Interviewer: Which surface of the target does the binder cover?

Designer: The target is an adenylyl-sulfate kinase from Pseudomonadota, and the binder, a nanobody, covers its C-terminal helix and the neighbouring strands and loops. All structures and outcomes here are computed predictions, not measurements.

Interviewer: The target sequence is: MTQPEALTWWITGLPSSGKTTLAQSLAKALRERGEAACIIDGDELRAGLCHDLGFDVLSRAENVRRAANMARMLNANAIHAIVAMVSPSAHAREAANAIIGVERCREIHLSTPLSVCEARDAKGLYARARNEHTMQMTGVQAAYEIPLTPALRIDTSQIDPNLAVQQMLLTA

The starting nanobody, numbered sequentially along its chain, is: QVQLVESGGGLVQAGGSLRLSCAASGSTIRDYATGWYRQAPGKQRELVAAIFRNGKLNYADSVKGRFTLSRDNAKNTVYLQMNSLKPEDTAVYYCNVIENNQYWGQGTQVTVSS

The predicted pose of the binder on its target:
């Protein structure tokens, strides 16, 4: 019987739902346990590996596909992957799960309400999206497809970040 | 659907013991992360003890050596044996199961008097 040693936590949710913060906290917690972990952050991908990709449907799917293949390679090398991406398409997330492997992937849905995300507006993205008609921001101009069967659902407005990380670790 | 019912709480003297039970219905919990959390008045809910999805056990530092988590698969029930209880263990204790969604019980009060 084969048991997976390295896992991928795929954190999906609206902009400003807390994905990056929880990814960083989870990575810290794993490293404190002596386990190797690597964060695959959507903004960092777009600044480098995915600099050629826009925000249209095909580009978002390709961004997710590249992230999933990175996660698969990390897992094959005994490194946990922590993906922090809006990843709004349910179909693209299902394809990512298949690339990584169902036994290794833990889909984490941050269900933080849009109103809370808008109030946070950590990067000013919601304010800019309302003023820029060409911007396709998820939650304002573009749809977000809610995961139906995530491994864990967290509303970051209702749970202490440390408890949220502990619950993510429990999905291992 | 999935329902969790906690029992076994009550009033106990410091140094005493209690055994909490969490009976699950609507799903078989043996393959899911299951655990006990507690919330004292004015405090945030905290993890006390849990079984990871992979079957490993985890305890908060404050309860290690005093509390023991166990599971009876035939009864679909998770237990928390609490020994050497202290007044600071006073809280509402909640059972949690992480399946597709999170499921919580209604809580059981534990009060430890000096």
């Amino acid at each position: 019987m084969t048991q997976p040693e390295a896992l991928t936590w795929w954190i999906t949710g609206l902009p400003s739902s807390g994905k990056t913060t929880l990814a960083q906290s989870l990575a810290k917690a794993l490293r404190e346990r002596g386990e190797a972990a690597c964060i695959i952050d959507g903004d960092e991908l777009r600044a480098g590996l995915c600099h050629d990709l826009g925000f249209d449907v095909l580009s978002r799917a390709e961004n997710v596909r590249r992230a999933a293949n990175m996660a698969r390679m990390l897992n094959a090398n005994a490194i946990h992957a922590i993906v922090a991406m809006v990843s709004p398409s349910a179909h693209a997330r299902e394809a990512a799960n298949a690339i990584i492997g169902v036994e290794r992937c833990r889909e984490i849905h941050l269900s933080t309400p849009l109103s809370v995300c808008e109030a946070r507006d950590a990067k000013g993205l919601y304010a800019r999206a309302r003023n820029e008609h060409t911007m396709q921001m998820t939650g304002v101009q573009a749809a977000y497809e809610i995961p139906l069967t995530p491994a864990l659902r967290i509303d970051t407005s209702q749970i202490d970040p440390n408890l949220a990380v502990q619950q993510m670790l429990l999905t291992a | 659907q999935v329902q969790l019912v906690e029992s076994g709480g009550g009033l106990v003297q410091a140094g005493g013991s209690l055994r909490l039970s969490c009976a699950a219905s609507g799903s078989t919990i043996r393959d899911y992360a299951t655990g006990w959390y507690r919330q004292a008045p004015g405090k945030q809910r905290e993890l006390v003890a849990a079984i990871f999805r992979n079957g490993k056990l985890n305890y908060a530092d404050s309860v290690k050596g005093r509390f023991t988590l166990s599971r009876d698969n035939a009864k679909n029930t998770v237990y928390l044996q609490m020994n050497s209880l202290k007044p600071e263990d006073t809280a509402v204790y909640y059972c949690n199961v992480i399946e597709n969604n999170q499921y919580w019980g209604q809580g059981t009060q534990v009060t430890v008097s000096s």

Each mutant is compared with the incumbent, the best design so far. Assume binder Arg53 to Ala and Asn100 to Tyr are introduced. Is binding predicted to drop?

Designer: Yes, sharply. In the incumbent, CDR2's Arg53 makes a backbone hydrogen bond with target Leu170 and touches Thr171, while CDR3's Asn100 rests on target Thr149. The mutant has no reliable placement, so neither replacement can be singled out.

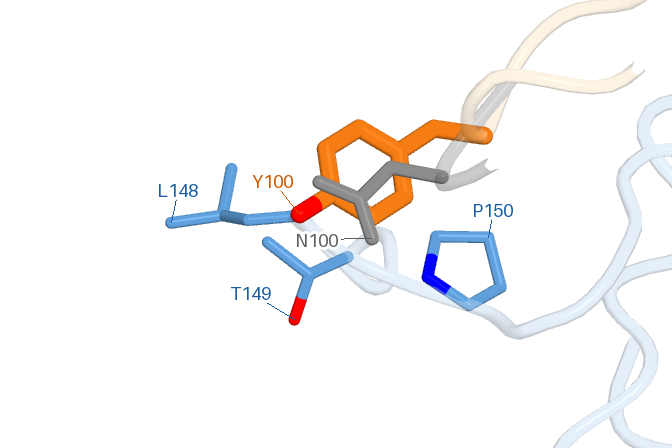
Asn100 to Tyr near target Thr149 and Pro150, with the old side chain gray, the new one orange and target residues blue. Dashes in these pictures mark polar contacts in a single prediction; the description keeps to bonds found in a majority of the models.

Interviewer: Would Thr28 to Ile with Gln102 to Asn count as affinity-maturing?

Designer: No, predicted affinity stays about flat. Position 28 makes no lasting contact either way. The shorter Asn102 keeps target Leu152 and Gln167 but loses a hydrogen bond to the Arg153 backbone. Binder Arg45 and Asn96 gain contacts with target Leu163 and Gln167, perhaps compensating. The incumbent stays.

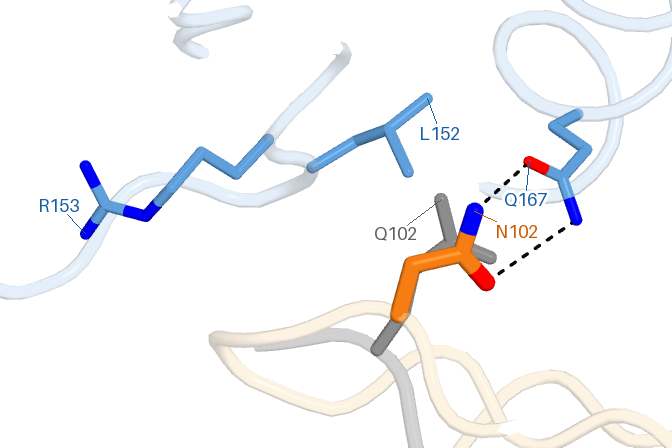
Gln102 to Asn beside target Leu152, Arg153 and Gln167.

Interviewer: Ile51 to Glu with Asn54 to Thr: worth it?

Designer: Probably not; predicted binding falls steeply. Asn54 lies against the target's terminal Ala172, bonding backbone to backbone. Ile51 has no stable target contact, but a charge there might disturb the nanobody's core. The mutant's position is too uncertain to tell.

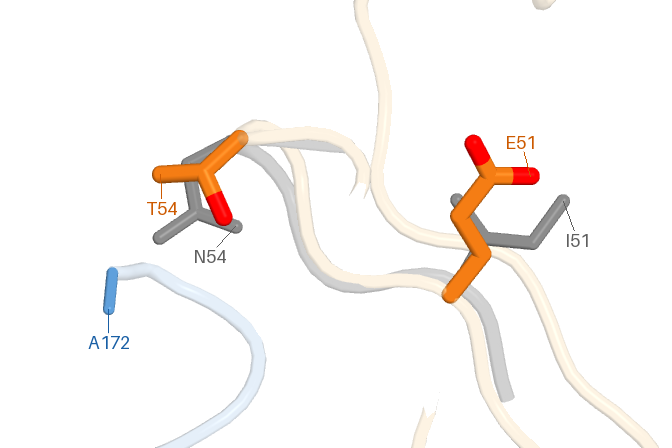
Asn54 to Thr and Ile51 to Glu, with target Ala172.

Interviewer: Tag Ala50 to Ile as better, worse or a tie.

Designer: Much worse, by prediction. Ala50's methyl group meets target Leu170. A branched side chain probably cannot fit there, and no convincing complex emerges.

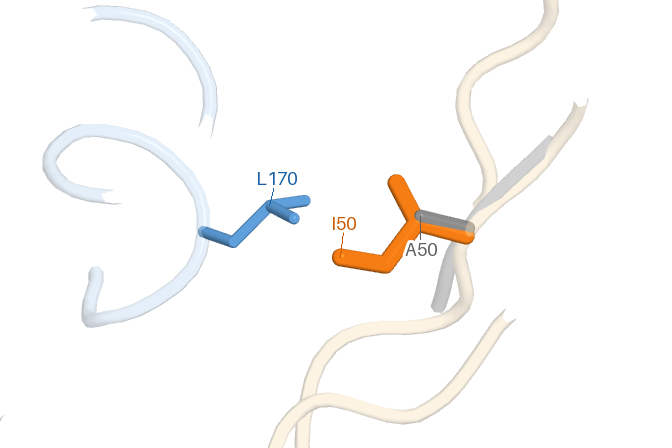
Ala50 to Ile beside target Leu170.

Interviewer: Suppose we introduce Ile98 to Leu and Asn101 to Trp. Is binding expected to drop?

Designer: Yes, heavily. Ile98 sits against target Leu152 and Gln167, and Asn101 hydrogen-bonds to target Arg153. One replacement reshapes a hydrophobic contact and the other swaps a small amide for a bulky ring. Either could explain why the mutant finds no settled position.

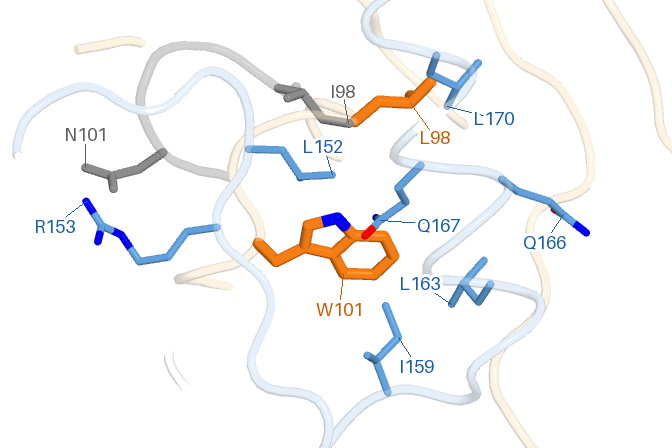
Asn101 to Trp and Ile98 to Leu among target Leu152, Arg153 and Gln167.

Interviewer: Do Arg53 to Val and Asn101 to Asp mature affinity?

Designer: No, predicted affinity erodes badly. Aspartate might seem a good partner for target Arg153, and valine removes a positive charge near target Arg106. Yet no dependable complex forms, so charge alone seems a poor guide to this pair.

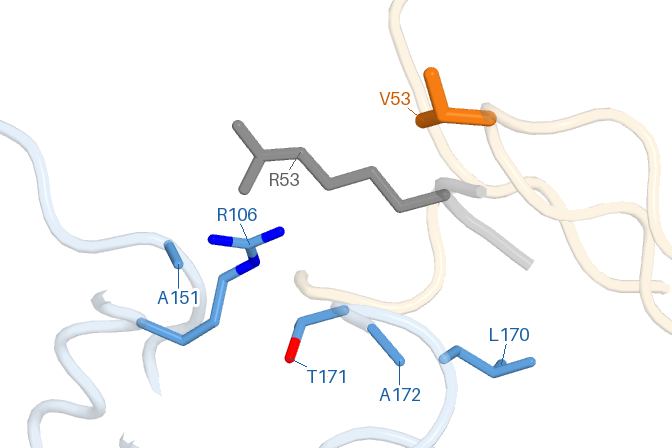
Arg53 to Val near target Arg106, Leu170 and Thr171.

Interviewer: Is Arg53 to His with Asn101 to Trp worthwhile?

Designer: Probably not; a large loss is predicted. Histidine lacks arginine's reach at the helix end, and tryptophan again displaces the amide that bonds to target Arg153. With the docking unresolved, their shares are unknown.

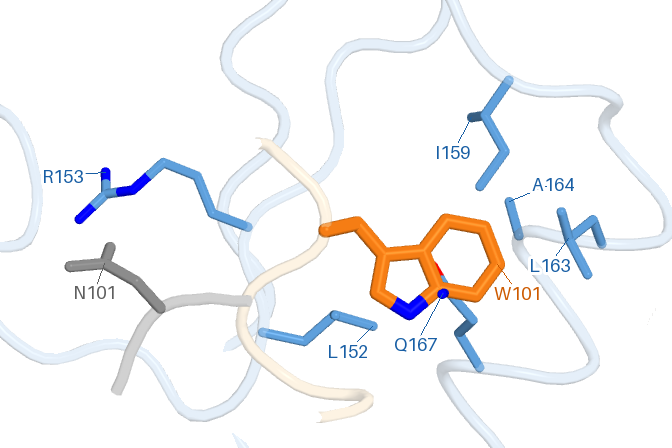
Asn101 to Trp near target Arg153, Ile159 and Leu163.

Interviewer: Better, worse or tied: Ala50 to Phe with Glu99 to Tyr?

Designer: Far worse in the prediction, with no trustworthy placement. Glu99 only grazes target Pro150 and Ala151. Phenylalanine may crowd target Leu170, as isoleucine seems to, though the tyrosine could contribute.

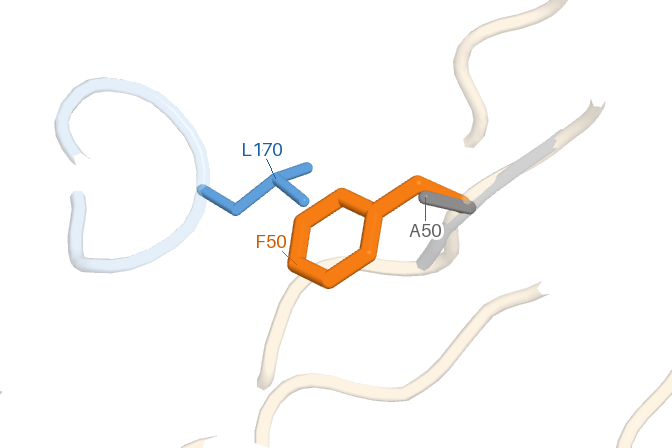
Ala50 to Phe beside target Leu170.

Interviewer: Assume Ala33 to Pro and Gln102 to Asn. Does predicted binding drop?

Designer: No, it rises, and this mutant becomes the incumbent. Pro33 keeps CDR1's contact with target Leu170, and its ring may stiffen the loop. Asn102 makes the same trade as before, the Arg45 and Asn96 contacts reappear, and binder Asn100 gains a hydrogen bond to the backbone of target Pro150. Asn102 only ties when paired with Ile28, which points toward proline without isolating it.

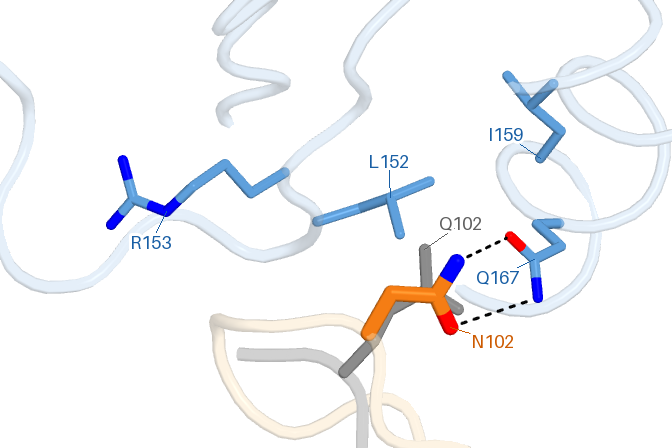
Gln102 to Asn with target Leu152, Arg153 and Gln167.

Interviewer: Would Arg53 to Lys be affinity-maturing?

Designer: No, it erodes predicted affinity. In this incumbent, Arg53 lies against target Arg106 and Thr171 and bonds to the Leu170 backbone. Lysine merely brushes Leu170, and binder Gln44 loses target Asp160. Both side chains are positive, so arginine's length and flat guanidinium group probably matter.

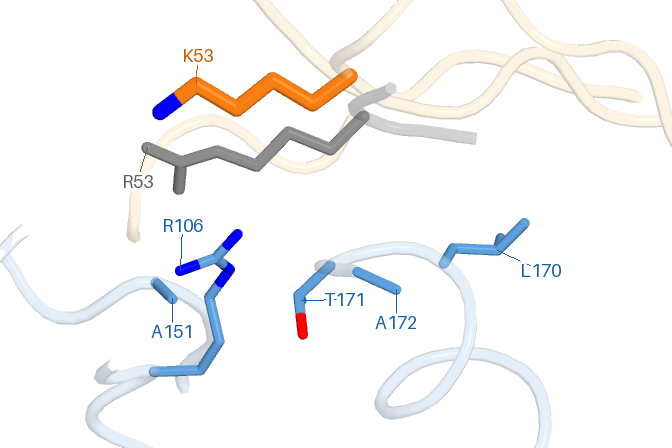
Arg53 to Lys near target Arg106, Leu170 and Thr171.

Interviewer: What about Arg53 to Val with Asn96 to Asp? Worth it?

Designer: Probably not; binding is predicted to plunge. Valine is likely too short for arginine's contacts, and aspartate puts a charge where Asn96 hydrogen-bonds to target Gln167. No clear binding mode remains to separate the two.

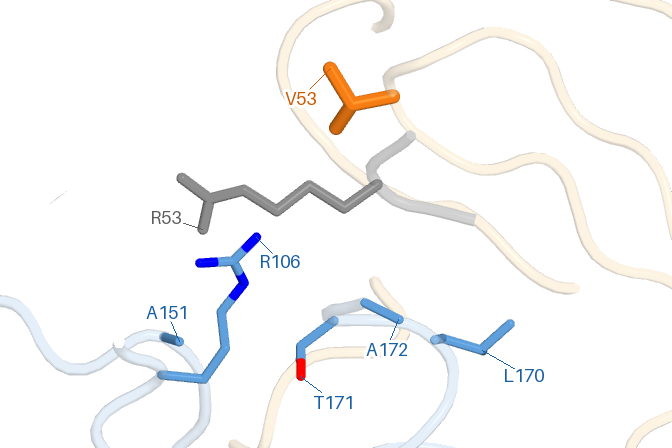
Arg53 to Val with target Arg106, Thr171 and Ala172.

Interviewer: How would you tag Asn100 to Gly?

Designer: Far better, as modelled, so it is the new incumbent. Gly100 keeps a backbone hydrogen bond with target Arg153 but gives up Thr149 and Pro150, while binder Asn102 leaves target Leu152. Lost contacts don't explain a gain; glycine may let CDR3 turn with less strain.

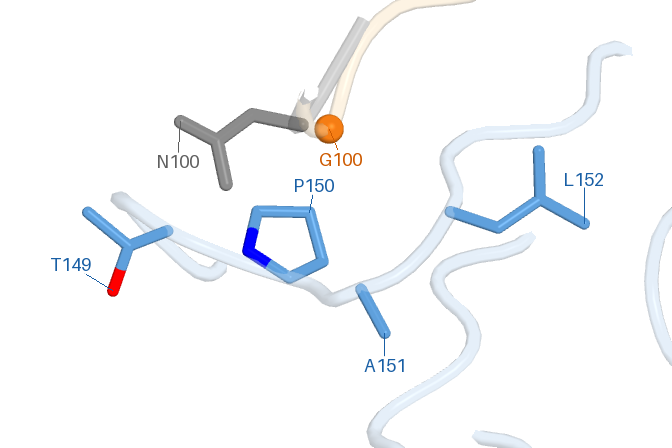
Asn100 to Gly beside target Thr149, Pro150 and Ala151.

Interviewer: Say Asn102 to Arg goes in. Is a drop predicted?

Designer: Yes, a large one, with no stable docking. Asn102 hydrogen-bonds to target Gln167. Arginine is much longer and would bring positive charge near target Arg153, so crowding or repulsion is plausible.

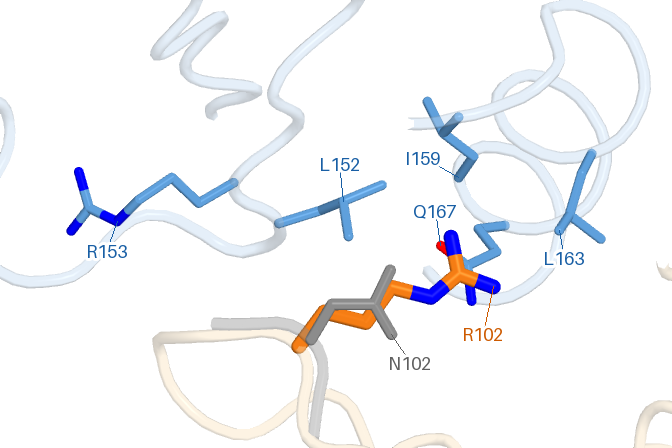
Asn102 to Arg near target Arg153, Leu163 and Gln167.

Interviewer: And would Asn102 to Tyr mature affinity?

Designer: No, expected affinity falls greatly, and the placement is again unreliable. Tyrosine is uncharged, so bulk looks like the shared problem. The spot beside target Gln167 seems to suit a modest amide.

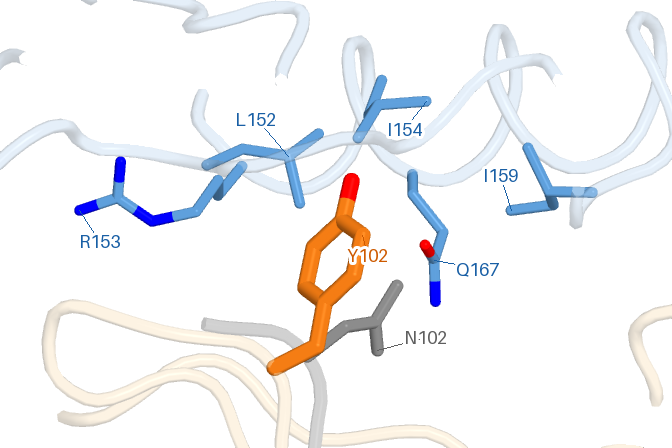
Asn102 to Tyr near target Leu152, Arg153 and Gln167.

Interviewer: Is Pro33 to Met with Arg53 to Asp worth making?

Designer: Probably not; predicted binding collapses, leaving no credible complex. Aspartate could attract target Arg106 but lacks arginine's packing surface, and methionine puts a long, flexible chain where compact proline meets target Leu170. Either may be responsible.

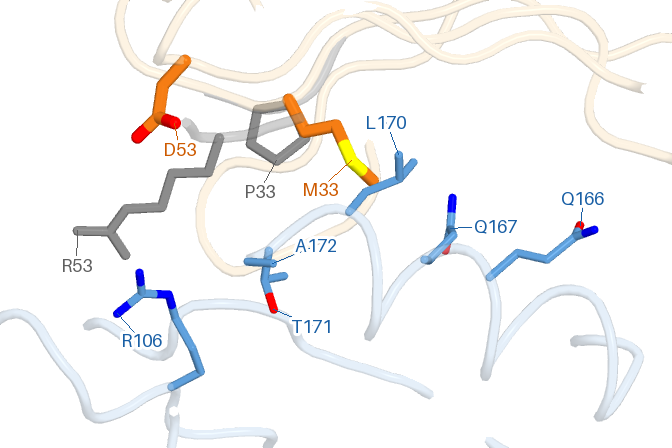
Arg53 to Asp and Pro33 to Met near target Arg106 and Leu170.

Interviewer: Give Asn54 to Phe a tag.

Designer: Much worse, the prediction says. Phe54 touches target Met1 and abandons Ala172, backbone hydrogen bond included. Binder Arg53 also loses target Arg106 and Thr171, and binder Leu47 loses Gln166. The ring appears to pull CDR2 off the helix end.

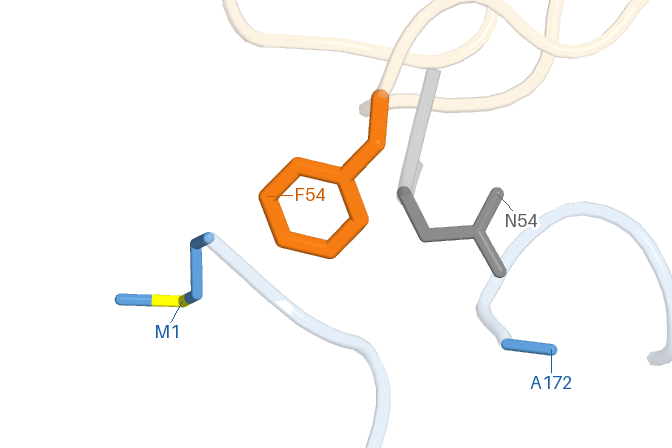
Asn54 to Phe with target Met1 and Ala172.

Interviewer: Assume Phe52 to Thr and Lys56 to Arg. Is binding predicted to fall?

Designer: No, it is predicted to rise, making this the incumbent. Phe52 covers target Leu169, Leu170 and Ala172, whereas Thr52 keeps only Leu170. Arg56 skims target Pro4, where lysine has no steady partner, and the binder's Arg45 and Asn96 contacts disappear. These contacts don't account for the gain, and neither replacement is tested alone.

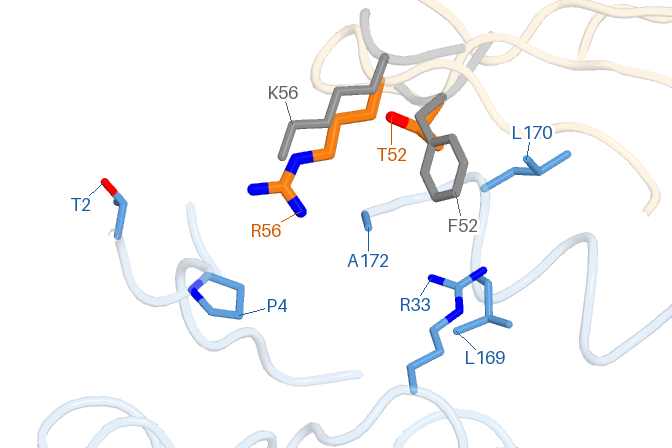
Phe52 to Thr and Lys56 to Arg near target Pro4, Leu169 and Leu170.

Interviewer: Would Arg56 to Ser with Ile98 to Tyr be affinity-maturing?

Designer: No, predicted affinity drops steeply, without a well-defined complex. Serine removes only a glancing contact with target Pro4. Tyrosine crowding Ile98's place against target Leu152 and Gln167 is the likelier cause, though unproven.

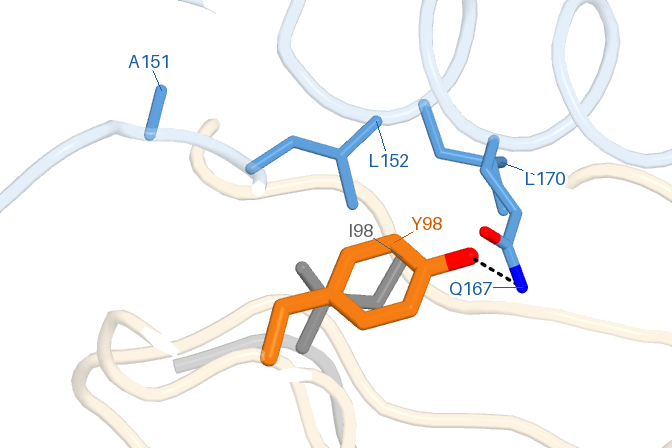
Ile98 to Tyr beside target Leu152, Gln167 and Leu170.

Interviewer: Which design comes out best?

Designer: The one carrying Ala33 to Pro, Phe52 to Thr, Lys56 to Arg, Asn100 to Gly and Gln102 to Asn. It is predicted to bind far better than the start, with a confidently modelled interface.

Its sequence is: QVQLVESGGGLVQAGGSLRLSCAASGSTIRDYPTGWYRQAPGKQRELVAAITRNGRLNYADSVKGRFTLSRDNAKNTVYLQMNSLKPEDTAVYYCNVIEGNNYWGQGTQVTVSS

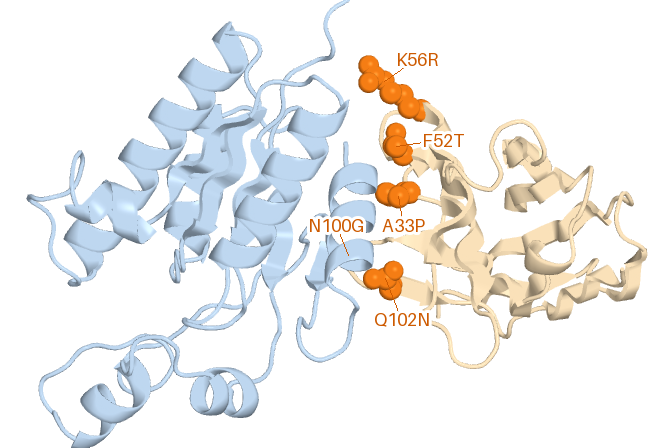
The final complex, with the target pale blue, the binder pale orange and side chains that differ from the start as orange spheres.

Interviewer: So what does this target want from a binder?

Designer: The predictions favor compact side chains around target Leu170: Pro33, Ala50 and Thr52. At the helix end they favor Arg53, despite nearby target Arg106, and Asn54, which make backbone bonds to Leu170 and Ala172. In CDR3 they favor hydrophobic Ile98 against target Leu152, Gly100 and Asn101 bonding to Arg153, and a small amide at 102 for Gln167. The framework completes the grip, with Tyr37 on target Leu163 and Gln167, Gln44 on Asp160 and Leu47 on Gln166.

They disfavor bulk at binder positions 50, 54 and 102, and even lysine in place of Arg53. Replacements at 98 and 101 also fare poorly, though only paired ones are tested. On this surface, close fit appears to count for more than additional contacts.